# Recognition at Trp58: a minibinder against a thioredoxin-like protein

Trp58 is the most distinctive residue of the site considered here. It stands directly before Cys59 in the target, a thioredoxin-like protein from Cellvibrionaceae, and the Trp-Cys-Glu-Pro-Cys stretch that it opens matches the active-site motif typical of the thioredoxin fold. Around Trp58 the site mixes nonpolar residues, such as Phe26, Met123 and Val140, with charged ones, including Glu60, Glu111, Asp145 and Lys146. A binder must therefore satisfy both greasy and charged surface.

Target sequence: MKTFIKQCTLALSVGLSSALLSATAFSEGTMQGEAAPPIPGLEQYKGKPVLIDFWASWCEPCQESFPWMNEIKAQYPDLEIIAINLDEEKATAEAFLKNNTADFKVMFDPEGVLAEKYQVDGMPSSYLVDRDGNIVKHHVGFFADKKGDYENDIKKVLDK

The binder was a minibinder of 64 residues, with a loop at its N-terminus, followed by strands and a helix. The calculation gave this starting design no confident position on the target.

Starting binder sequence, the first baseline: MKKKIYQMIQIESPKAYFYVEKESEDTLILYAYIIKDGGYEEPIARVKSYEEAKEIAEKYAEEL

The predicted pose of the binder on its target:
């Protein structure tokens, strides 16, 4: 009748380690507080906030962010939006754009040089750059339930 | 060595996130990253489309 209490759980995993392993899976939040790596032509946007988005034609969830970015550009014309394409073949990216309207600037990174400098590991990936050229937010993925949070961050960089 | 870039599955869960890797022309590998107990990656299924992966991930998330 007294053997029931001896089965204490001895295999205690420390619960604090989960945050570190989560950080190693994807680069969410990386580079926040740092200067945005150079992009050809980015210097012409000094003094303006910039939303940088990495995408590819083979990326299904990337298609869903395009209508939202069109709405954001229309609502906040002082925000520059630059969508950087990672397809190895430009023609493939252009075919995608025929069916997915982009009312914002599109740039091509077929060798992945920019994606490497921005440490892109999941798509879509976005970087919000303030008027001083510093990354203030980085997101991996596009989640419809978080659109309000994305827009609030955009409003903050526009107010400065 | 090419660095892999994954497609995120558009499912929000407080306990996991999900993504796919293209294995071949007709096959995607669905992964879950389980956040609890220090976080770990688990391969879940091989599927033929993003839509199939998302359906499986939704069911998996409900059981977490």
């Amino acid at each position: 009748m007294k053997t029931f209490i001896k089965q204490c759980t001895l295999a205690l995993s420390v619960g604090l380690s989960s945050a570190l392993l989560s950080a190693t899976a994807f680069s969410e939040g990386t580079m926040q507080g740092e200067a945005a790596p150079p992009i050809p032509g980015l210097e012409q946007y000094k003094g303006k906030p910039v939303l940088i988005d990495f995408w590819a034609s083979w990326c299904e969830p990337c298609q869903e962010s395009f209508p939202w970015m069109n709405e954001i550009k229309a609502q906040y014309p002082d925000l520059e939006i630059i969508a950087i394409n990672l397809d190895e073949e430009k023609a493939t990216a252009e075919a995608f754009l025929k069916n997915n309207t982009a009312d914002f600037k599109v740039m091509f990174d077929p060798e992945g040089v920019l994606a490497e400098k921005y440490q892109v590991d999941g798509m879509p990936s976005s970087y919000l750059v303030d008027r001083d050229g510093n990354i203030v937010k980085h997101h991996v993925g596009f989640f419809a339930d978080k659109k309000g949070d994305y827009e609030n961050d955009i409003k903050k960089v526009l107010d400065k | 060595m090419k660095k892999k870039i994954y497609q995120m599955i558009q499912i929000e869960s407080p306990k996991a996130y999900f993504y796919v890797e293209k294995e071949s022309e007709d096959t995607l590998i669905l992964y879950a990253y389980i956040i609890k107990d220090g976080g770990y990656e688990e391969p879940i299924a091989r599927v033929k489309s993003y839509e199939e992966a998302k359906e499986i991930a939704e069911k998996y998330a409900e059981e977490l």

Structures and effects on binding alike were computed by a structure prediction model; they are reasonable guesses, and nothing was measured.

## 1. K3H + E51N

The first mutant changed Lys3, in the N-terminal loop, to His and Glu51, in the helix, to Asn. It performed on a par with the baseline in silico, so the baseline was kept. Lys3 lost a long, positively charged side chain for a smaller ring that is only partly charged near neutral pH, while Glu51 lost its negative charge but stayed polar. Neither the old nor the new residues had a reliably placed partner on the target, so contacts cannot explain the result. It says little about how either position behaves in a settled complex.

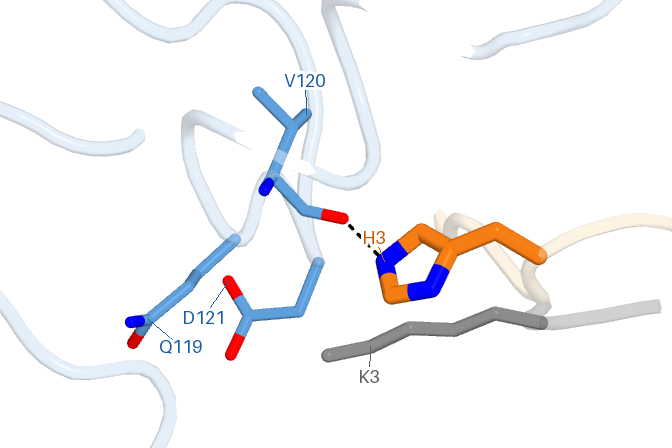
K3H, with the old binder laid onto the new pose: old side chain gray, new one orange, and target residues Gln119, Val120 and Asp121 blue. Only one of the repeated predictions is pictured each time, with dashes for its possible hydrogen bonds; the description keeps to bonds found in a majority of the models.

## 2. E12R

This mutant replaced Glu12, in the loop before the first strand, with Arg, reversing the charge. The calculation neither favored nor disfavored it, and the baseline stayed in place. A charge reversal can matter greatly beside a charged partner, since attraction becomes repulsion and the reverse. Here, however, neither Glu12 nor Arg12 was placed with confidence against the target, so the model offered no interface on which to judge the swap.

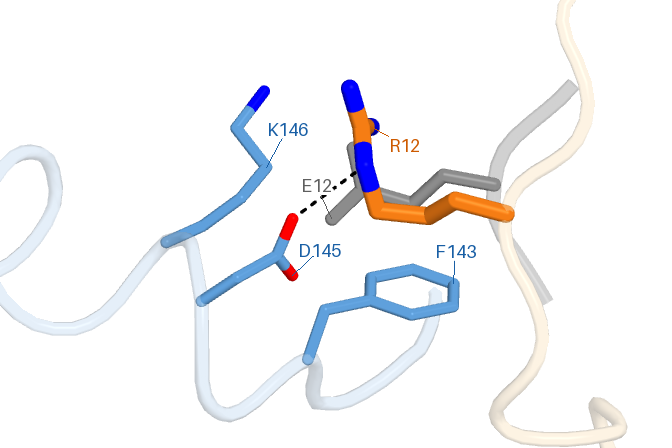
E12R, shown with target residues Phe143, Asp145 and Lys146.

## 3. Y17N

Tyr17, in the binder's first strand, became Asn. The mutant matched the baseline in silico and was not carried forward. The mutation gave up an aromatic ring for a small, polar amide, a change that would usually weaken packing against a nonpolar surface. No such loss could be seen, because the binder had no dependable pose before or after the change.

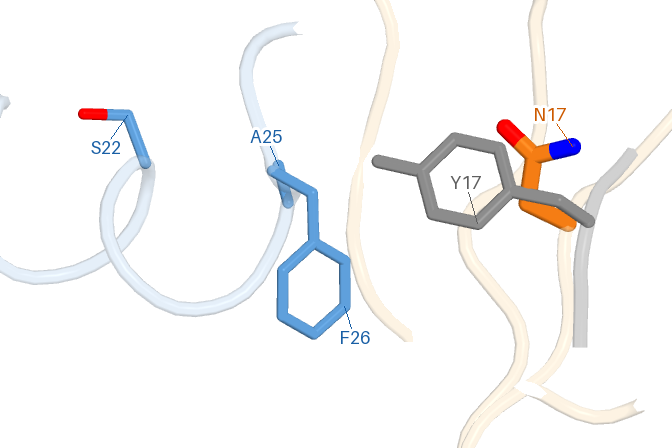
Y17N, shown with target residues Ser22, Ala25 and Phe26.

## 4. Y33R

Here Tyr33, in the second strand, was changed to Arg, and the calculation again showed no real preference. The baseline was unchanged. Arg is long and positively charged where Tyr is aromatic and neutral, so the two would seek different partners. With neither side chain confidently positioned, the contacts gave no account of the outcome.

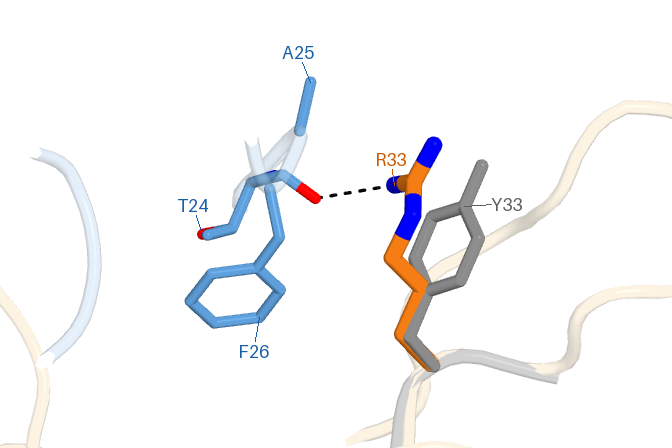
Y33R, with the old binder laid onto the new pose, beside target residues Thr24, Ala25 and Phe26.

## 5. K2R + V20A

This mutant joined K2R, in the N-terminal loop, to V20A, in the first strand. It outperformed the baseline in silico by a large margin and became the new baseline. The binder now had a confident pose. In it, the Arg2 side chain hydrogen-bonded to the backbone of the target's Leu86 and Pro110, packed on Glu88 and Glu111, and formed a salt bridge with Glu88. Ala20, smaller than the Val it replaced, made no steady contact with the target.

Arg suits this acidic edge because it combines positive charge with several hydrogen-bonding groups, which may have helped to fix the pose. Lys2 was also positively charged, though, and the two mutations were not tested apart, so the gain belongs to the pair.

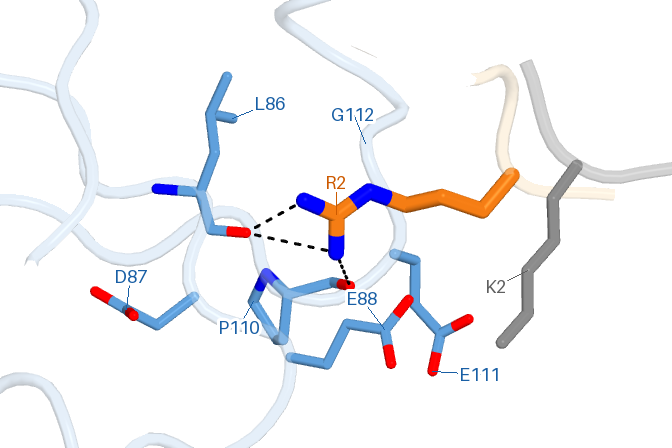
K2R, shown with target residues Leu86, Asp87, Glu88, Pro110, Glu111 and Gly112.

## 6. M8Y

Met8, in the N-terminal loop, was changed to Tyr. The calculation strongly disfavored the mutant, and the baseline was kept. Met8 had packed on the target's Phe26, Gly122, Val140 and Gly141, while its backbone hydrogen-bonded with the backbone of Met123. With Tyr8, the confident pose was gone, and these contacts with it.

Tyr is bulkier and more rigid than Met, so one inference is that this version of the interface could not accommodate the ring. Without a reliable pose for the mutant, that remains a suggestion.

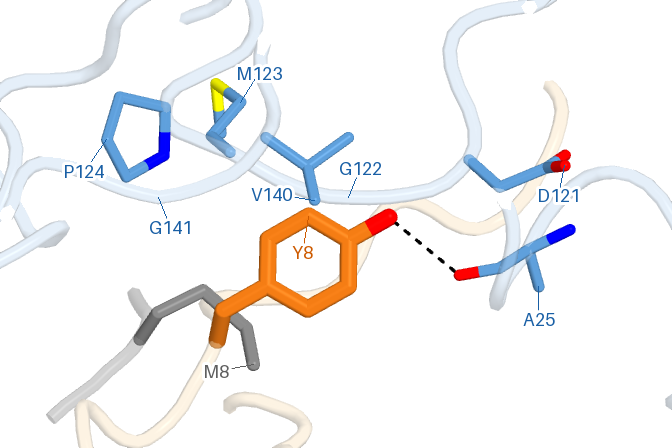
M8Y on this baseline, shown with target residues Ala25, Asp121, Gly122, Met123, Pro124, Val140 and Gly141.

## 7. I11V + E12W

Two neighboring loop residues changed together: Ile11 to the slightly smaller Val, and Glu12 to the large, aromatic Trp. The pair underperformed the baseline in silico, plainly though not drastically, and was dropped. In the baseline, Ile11 had only grazed the target's Phe143. Glu12 was more engaged, packing on Phe143 and forming a salt bridge with Lys146, although its negative charge also lay close to that of Asp145.

The mutant had no confident pose. Trp carries no charge with which to pair with Lys146, and this may have contributed, but the test did not separate the two mutations.

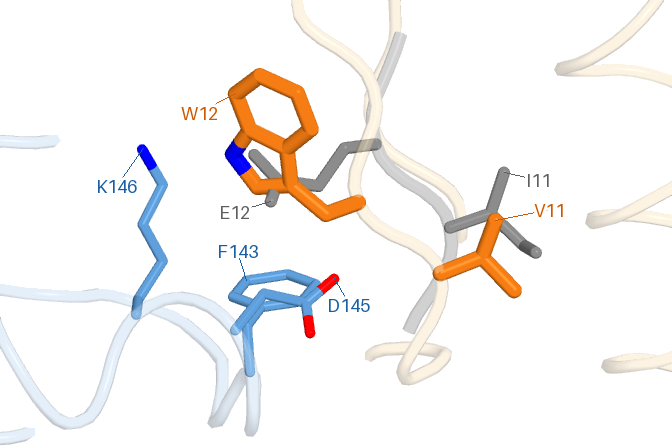
I11V + E12W, shown with target residues Phe143, Asp145 and Lys146.

## 8. E12Q + Y17M

This mutant combined E12Q, in the loop, with Y17M, in the first strand. It came out level with the baseline in the calculation, which therefore did not change. Gln12 still packed on the target's Phe143, but it exchanged the salt bridge with Lys146 for a hydrogen bond to Asp145. Tyr17 had made only slight contact with Phe26, whereas Met17 packed on it. Elsewhere, the binder's Tyr33 gained packing on Thr24.

The even result may reflect a trade at position 12: neutral Gln gave up the attraction to Lys146 but also removed the like charge near Asp145. Any separate effect of Y17M stayed hidden within the pair.

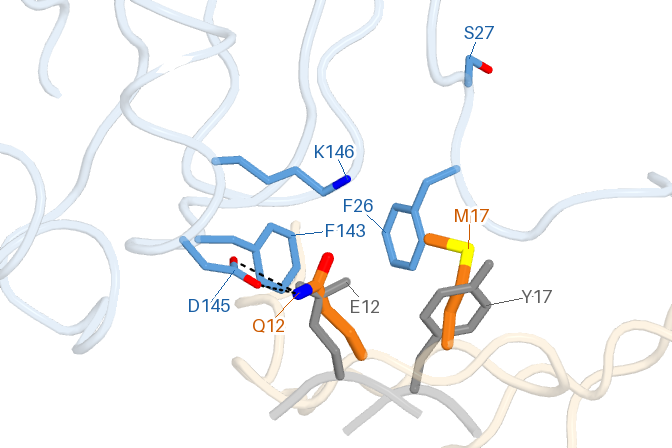
E12Q + Y17M, shown with target residues Phe26, Ser27, Phe143, Asp145 and Lys146.

## 9. M8H + Y17M

Met8 became His in the loop, and Tyr17 became Met in the strand. The calculation disfavored this mutant heavily, and the baseline was retained. The packing of Met8 on Phe26, Gly122, Val140 and Gly141, its backbone hydrogen bond with Met123, and the light touch of Tyr17 on Phe26 all disappeared with the confident pose.

Y17M had been tolerated alongside E12Q, so suspicion falls on M8H, although neither mutation was tested alone. His is more polar than Met, and that may have suited the nonpolar surface of Phe26 and Val140 poorly.

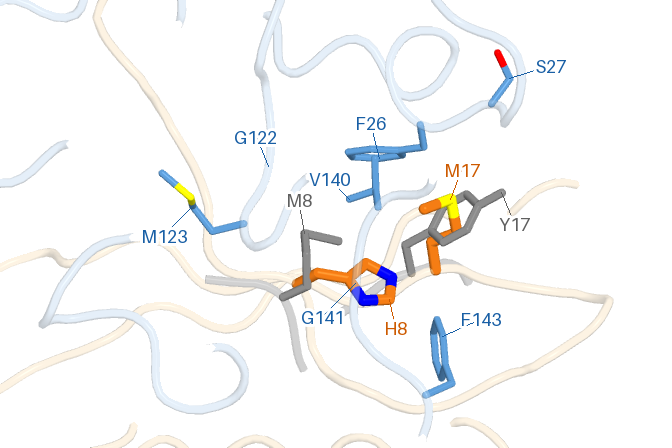
M8H + Y17M, shown with target residues Phe26, Ser27, Gly122, Met123, Val140, Gly141 and Phe143.

## 10. Q7M

Gln7, in the N-terminal loop, was replaced by Met. The mutant outperformed the baseline in silico and took its place. Gln7 had packed on the target's Cys59, and its side chain had hydrogen-bonded to the backbone of Glu60. Met7 gave up that hydrogen bond but packed on Trp58, Cys59 and Pro61.

Other binder residues shifted their contacts too: Ile5 now packed on Leu86, and both Lys22 and Leu28 on Trp58, while Met8 lost its packing on Gly141. The likely reason for the gain is that a flexible, nonpolar side chain matched the surface around Trp58 better than a polar amide did.

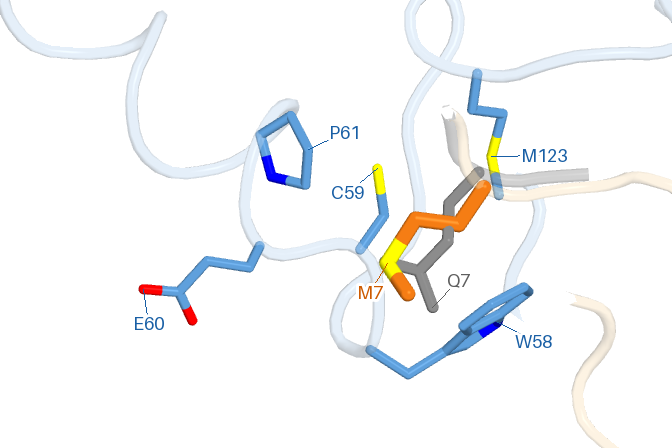
Q7M, with the old binder laid onto the new pose, beside target residues Trp58, Cys59, Glu60, Pro61 and Met123.

## 11. Y50M

In the helix, Tyr50 was changed to Met. This mutant fell far behind the baseline in silico and was not kept. Tyr50 had packed on the target's Glu60 and Pro61; with Met50, no confident pose remained. Met is also sizeable and largely nonpolar, so bulk and greasiness alone did not seem to be enough. The aromatic ring, which stacks well against proline, may be what this position needed.

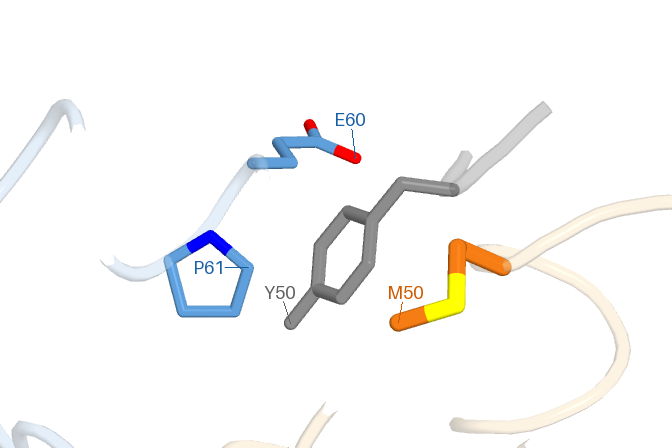
Y50M, shown with target residues Glu60 and Pro61.

## 12. A20P + A45V

This mutant placed Pro at position 20, in the first strand, and Val at position 45, in the third. It was strongly disfavored by the calculation, leaving the baseline as it was. Ala20 had made only marginal contact with the target's Trp58, and Ala45 no steady contact at all, so lost contacts at these positions cannot account for so large a drop.

The mutant had no confident pose. Pro lacks the backbone NH that strands use for pairing, so A20P may have disturbed the binder's own fold, but the two mutations were not separated.

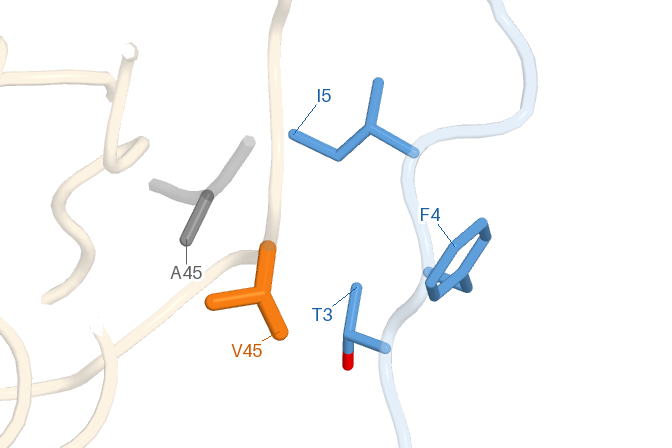
A45V, shown with target residues Thr3, Phe4 and Ile5.

## 13. M8S + Y50M

Met8, in the loop, became Ser, and Tyr50, in the helix, became Met. The pair underperformed the baseline by a wide margin in silico, and the baseline stood. Met8 had packed on Phe26, Gly122, Met123 and Val140 and hydrogen-bonded through its backbone with Met123, while Tyr50 had packed on Glu60 and Pro61. None of this survived in a confident pose.

Y50M alone had already been heavily disfavored on this same baseline, so it could explain the whole result. Small, polar Ser would be expected to fill the nonpolar surface poorly, but its own effect was not isolated.

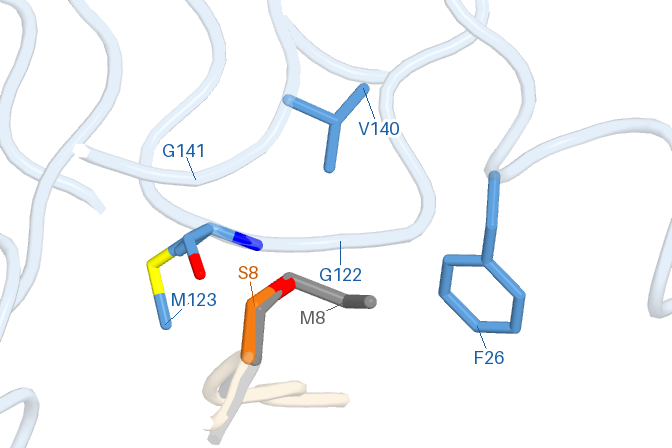
M8S, with the mutant laid onto the earlier pose, beside target residues Phe26, Gly122, Met123, Val140 and Gly141.

## 14. Y50D

Tyr50 was changed once more, this time to Asp. The calculation disfavored the mutant by a large margin, and it was set aside. The packing of Tyr50 on the target's Glu60 and Pro61 was lost along with the confident pose. Asp has no ring to lay against Pro61, and its negative charge would be unwelcome near Glu60; either could have contributed.

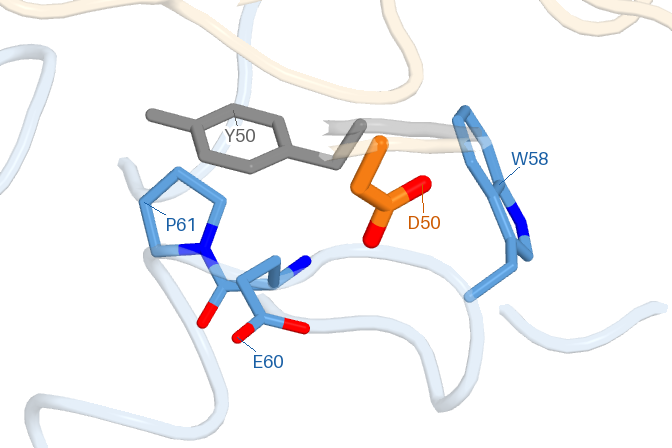
Y50D, with the mutant laid onto the earlier pose, beside target residues Trp58, Glu60 and Pro61.

## 15. G39Y

Gly39, in a loop of the binder, was replaced by Tyr, the largest change in size short of Trp. The mutant underperformed the baseline in silico, and the baseline was kept. Gly39 had made only faint contact with the target's Leu20, and Tyr39 gained no steady contact in return. The predicted pose also shifted. A bulky side chain without a partner may have been a burden, but the local contacts do not fully explain the decline.

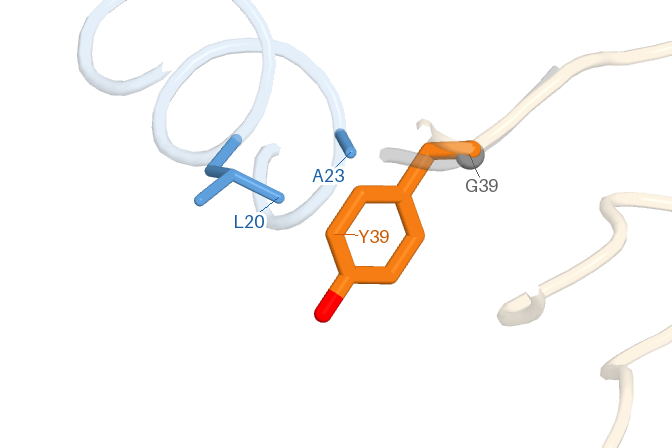
G39Y, with the old binder laid onto the new pose, beside target residues Leu20 and Ala23.

## 16. M8Y

Met8 was again changed to Tyr, now on a baseline that carried Met7. This time the mutant outperformed the baseline in silico and replaced it. Tyr8 kept the packing on Phe26, Gly122, Met123 and Val140 and the backbone hydrogen bond with Met123. Its side chain also hydrogen-bonded to the backbone of Ala25 and Gly122, which Met could not do, and this offers a plausible reason for the gain.

The same mutation had been strongly disfavored when position 7 was Gln, the only difference between the two baselines. Its value therefore appeared to depend on its neighbor, perhaps through the altered packing around Met7. The pose shifted as well, so the exact cause is unsettled.

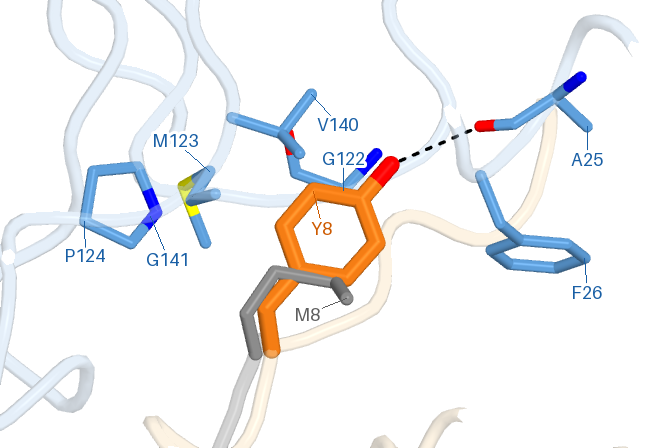
M8Y on the Met7 baseline, shown with target residues Ala25, Phe26, Gly122, Met123, Pro124, Val140 and Gly141.

## The final design

The last mutant was the best of the series, carrying K2R, Q7M, M8Y and V20A. The calculation favored it by a large margin over the starting design, and its predicted interface was confident.

Final binder sequence: MRKKIYMYIQIESPKAYFYAEKESEDTLILYAYIIKDGGYEEPIARVKSYEEAKEIAEKYAEEL

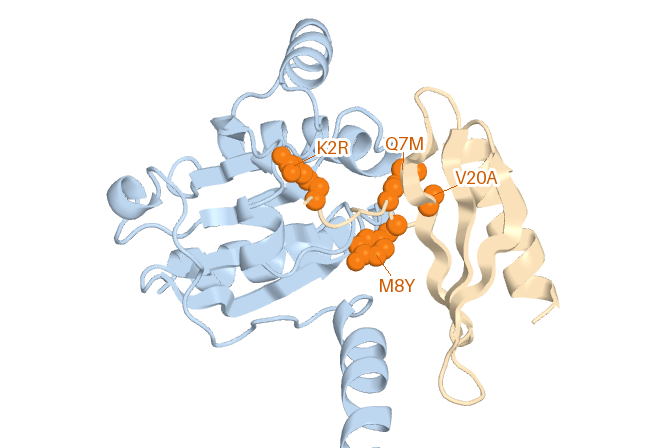
The whole final complex, with the target pale blue, the binder pale orange, and the side chains that differ from the start as orange spheres.

## What this target wants from a binder

The predictions favored a binder whose N-terminal loop carries much of the interface. At position 7, they favored a flexible, nonpolar side chain, Met over Gln, against Trp58, Cys59 and Pro61. Position 8 called for a side chain that packs on Phe26 and Val140. Tyr was best there, adding hydrogen bonds to the target's backbone, but only once Met7 was present; His and Ser appeared in strongly disfavored mutants, each alongside another mutation.

Position 50 was the clearest demand from the helix: Tyr against Glu60 and Pro61, with both Met and Asp heavily disfavored. At position 2, Arg suited the acidic edge near Glu88 and Glu111, though its benefit was never separated from that of V20A. In the final model it still packed on Glu111.

Position 12 sat between Asp145 and Lys146. Glu and Gln both appeared acceptable, while Trp, tested together with I11V, did not. Position 17 tolerated Tyr or Met beside Phe26. In the final model, Lys3 also formed a salt bridge with Asp121, and Glu51 lay near the like-charged Glu60. Changes at those two positions were tried only before a confident pose existed, so they remain open questions.

The predictions advised against trading the aromatic ring at position 50, adding bulk without a partner at position 39, and, more tentatively, placing Pro in the first strand. They also suggested that a mutation rejected on one baseline can merit another test once its neighbor has changed.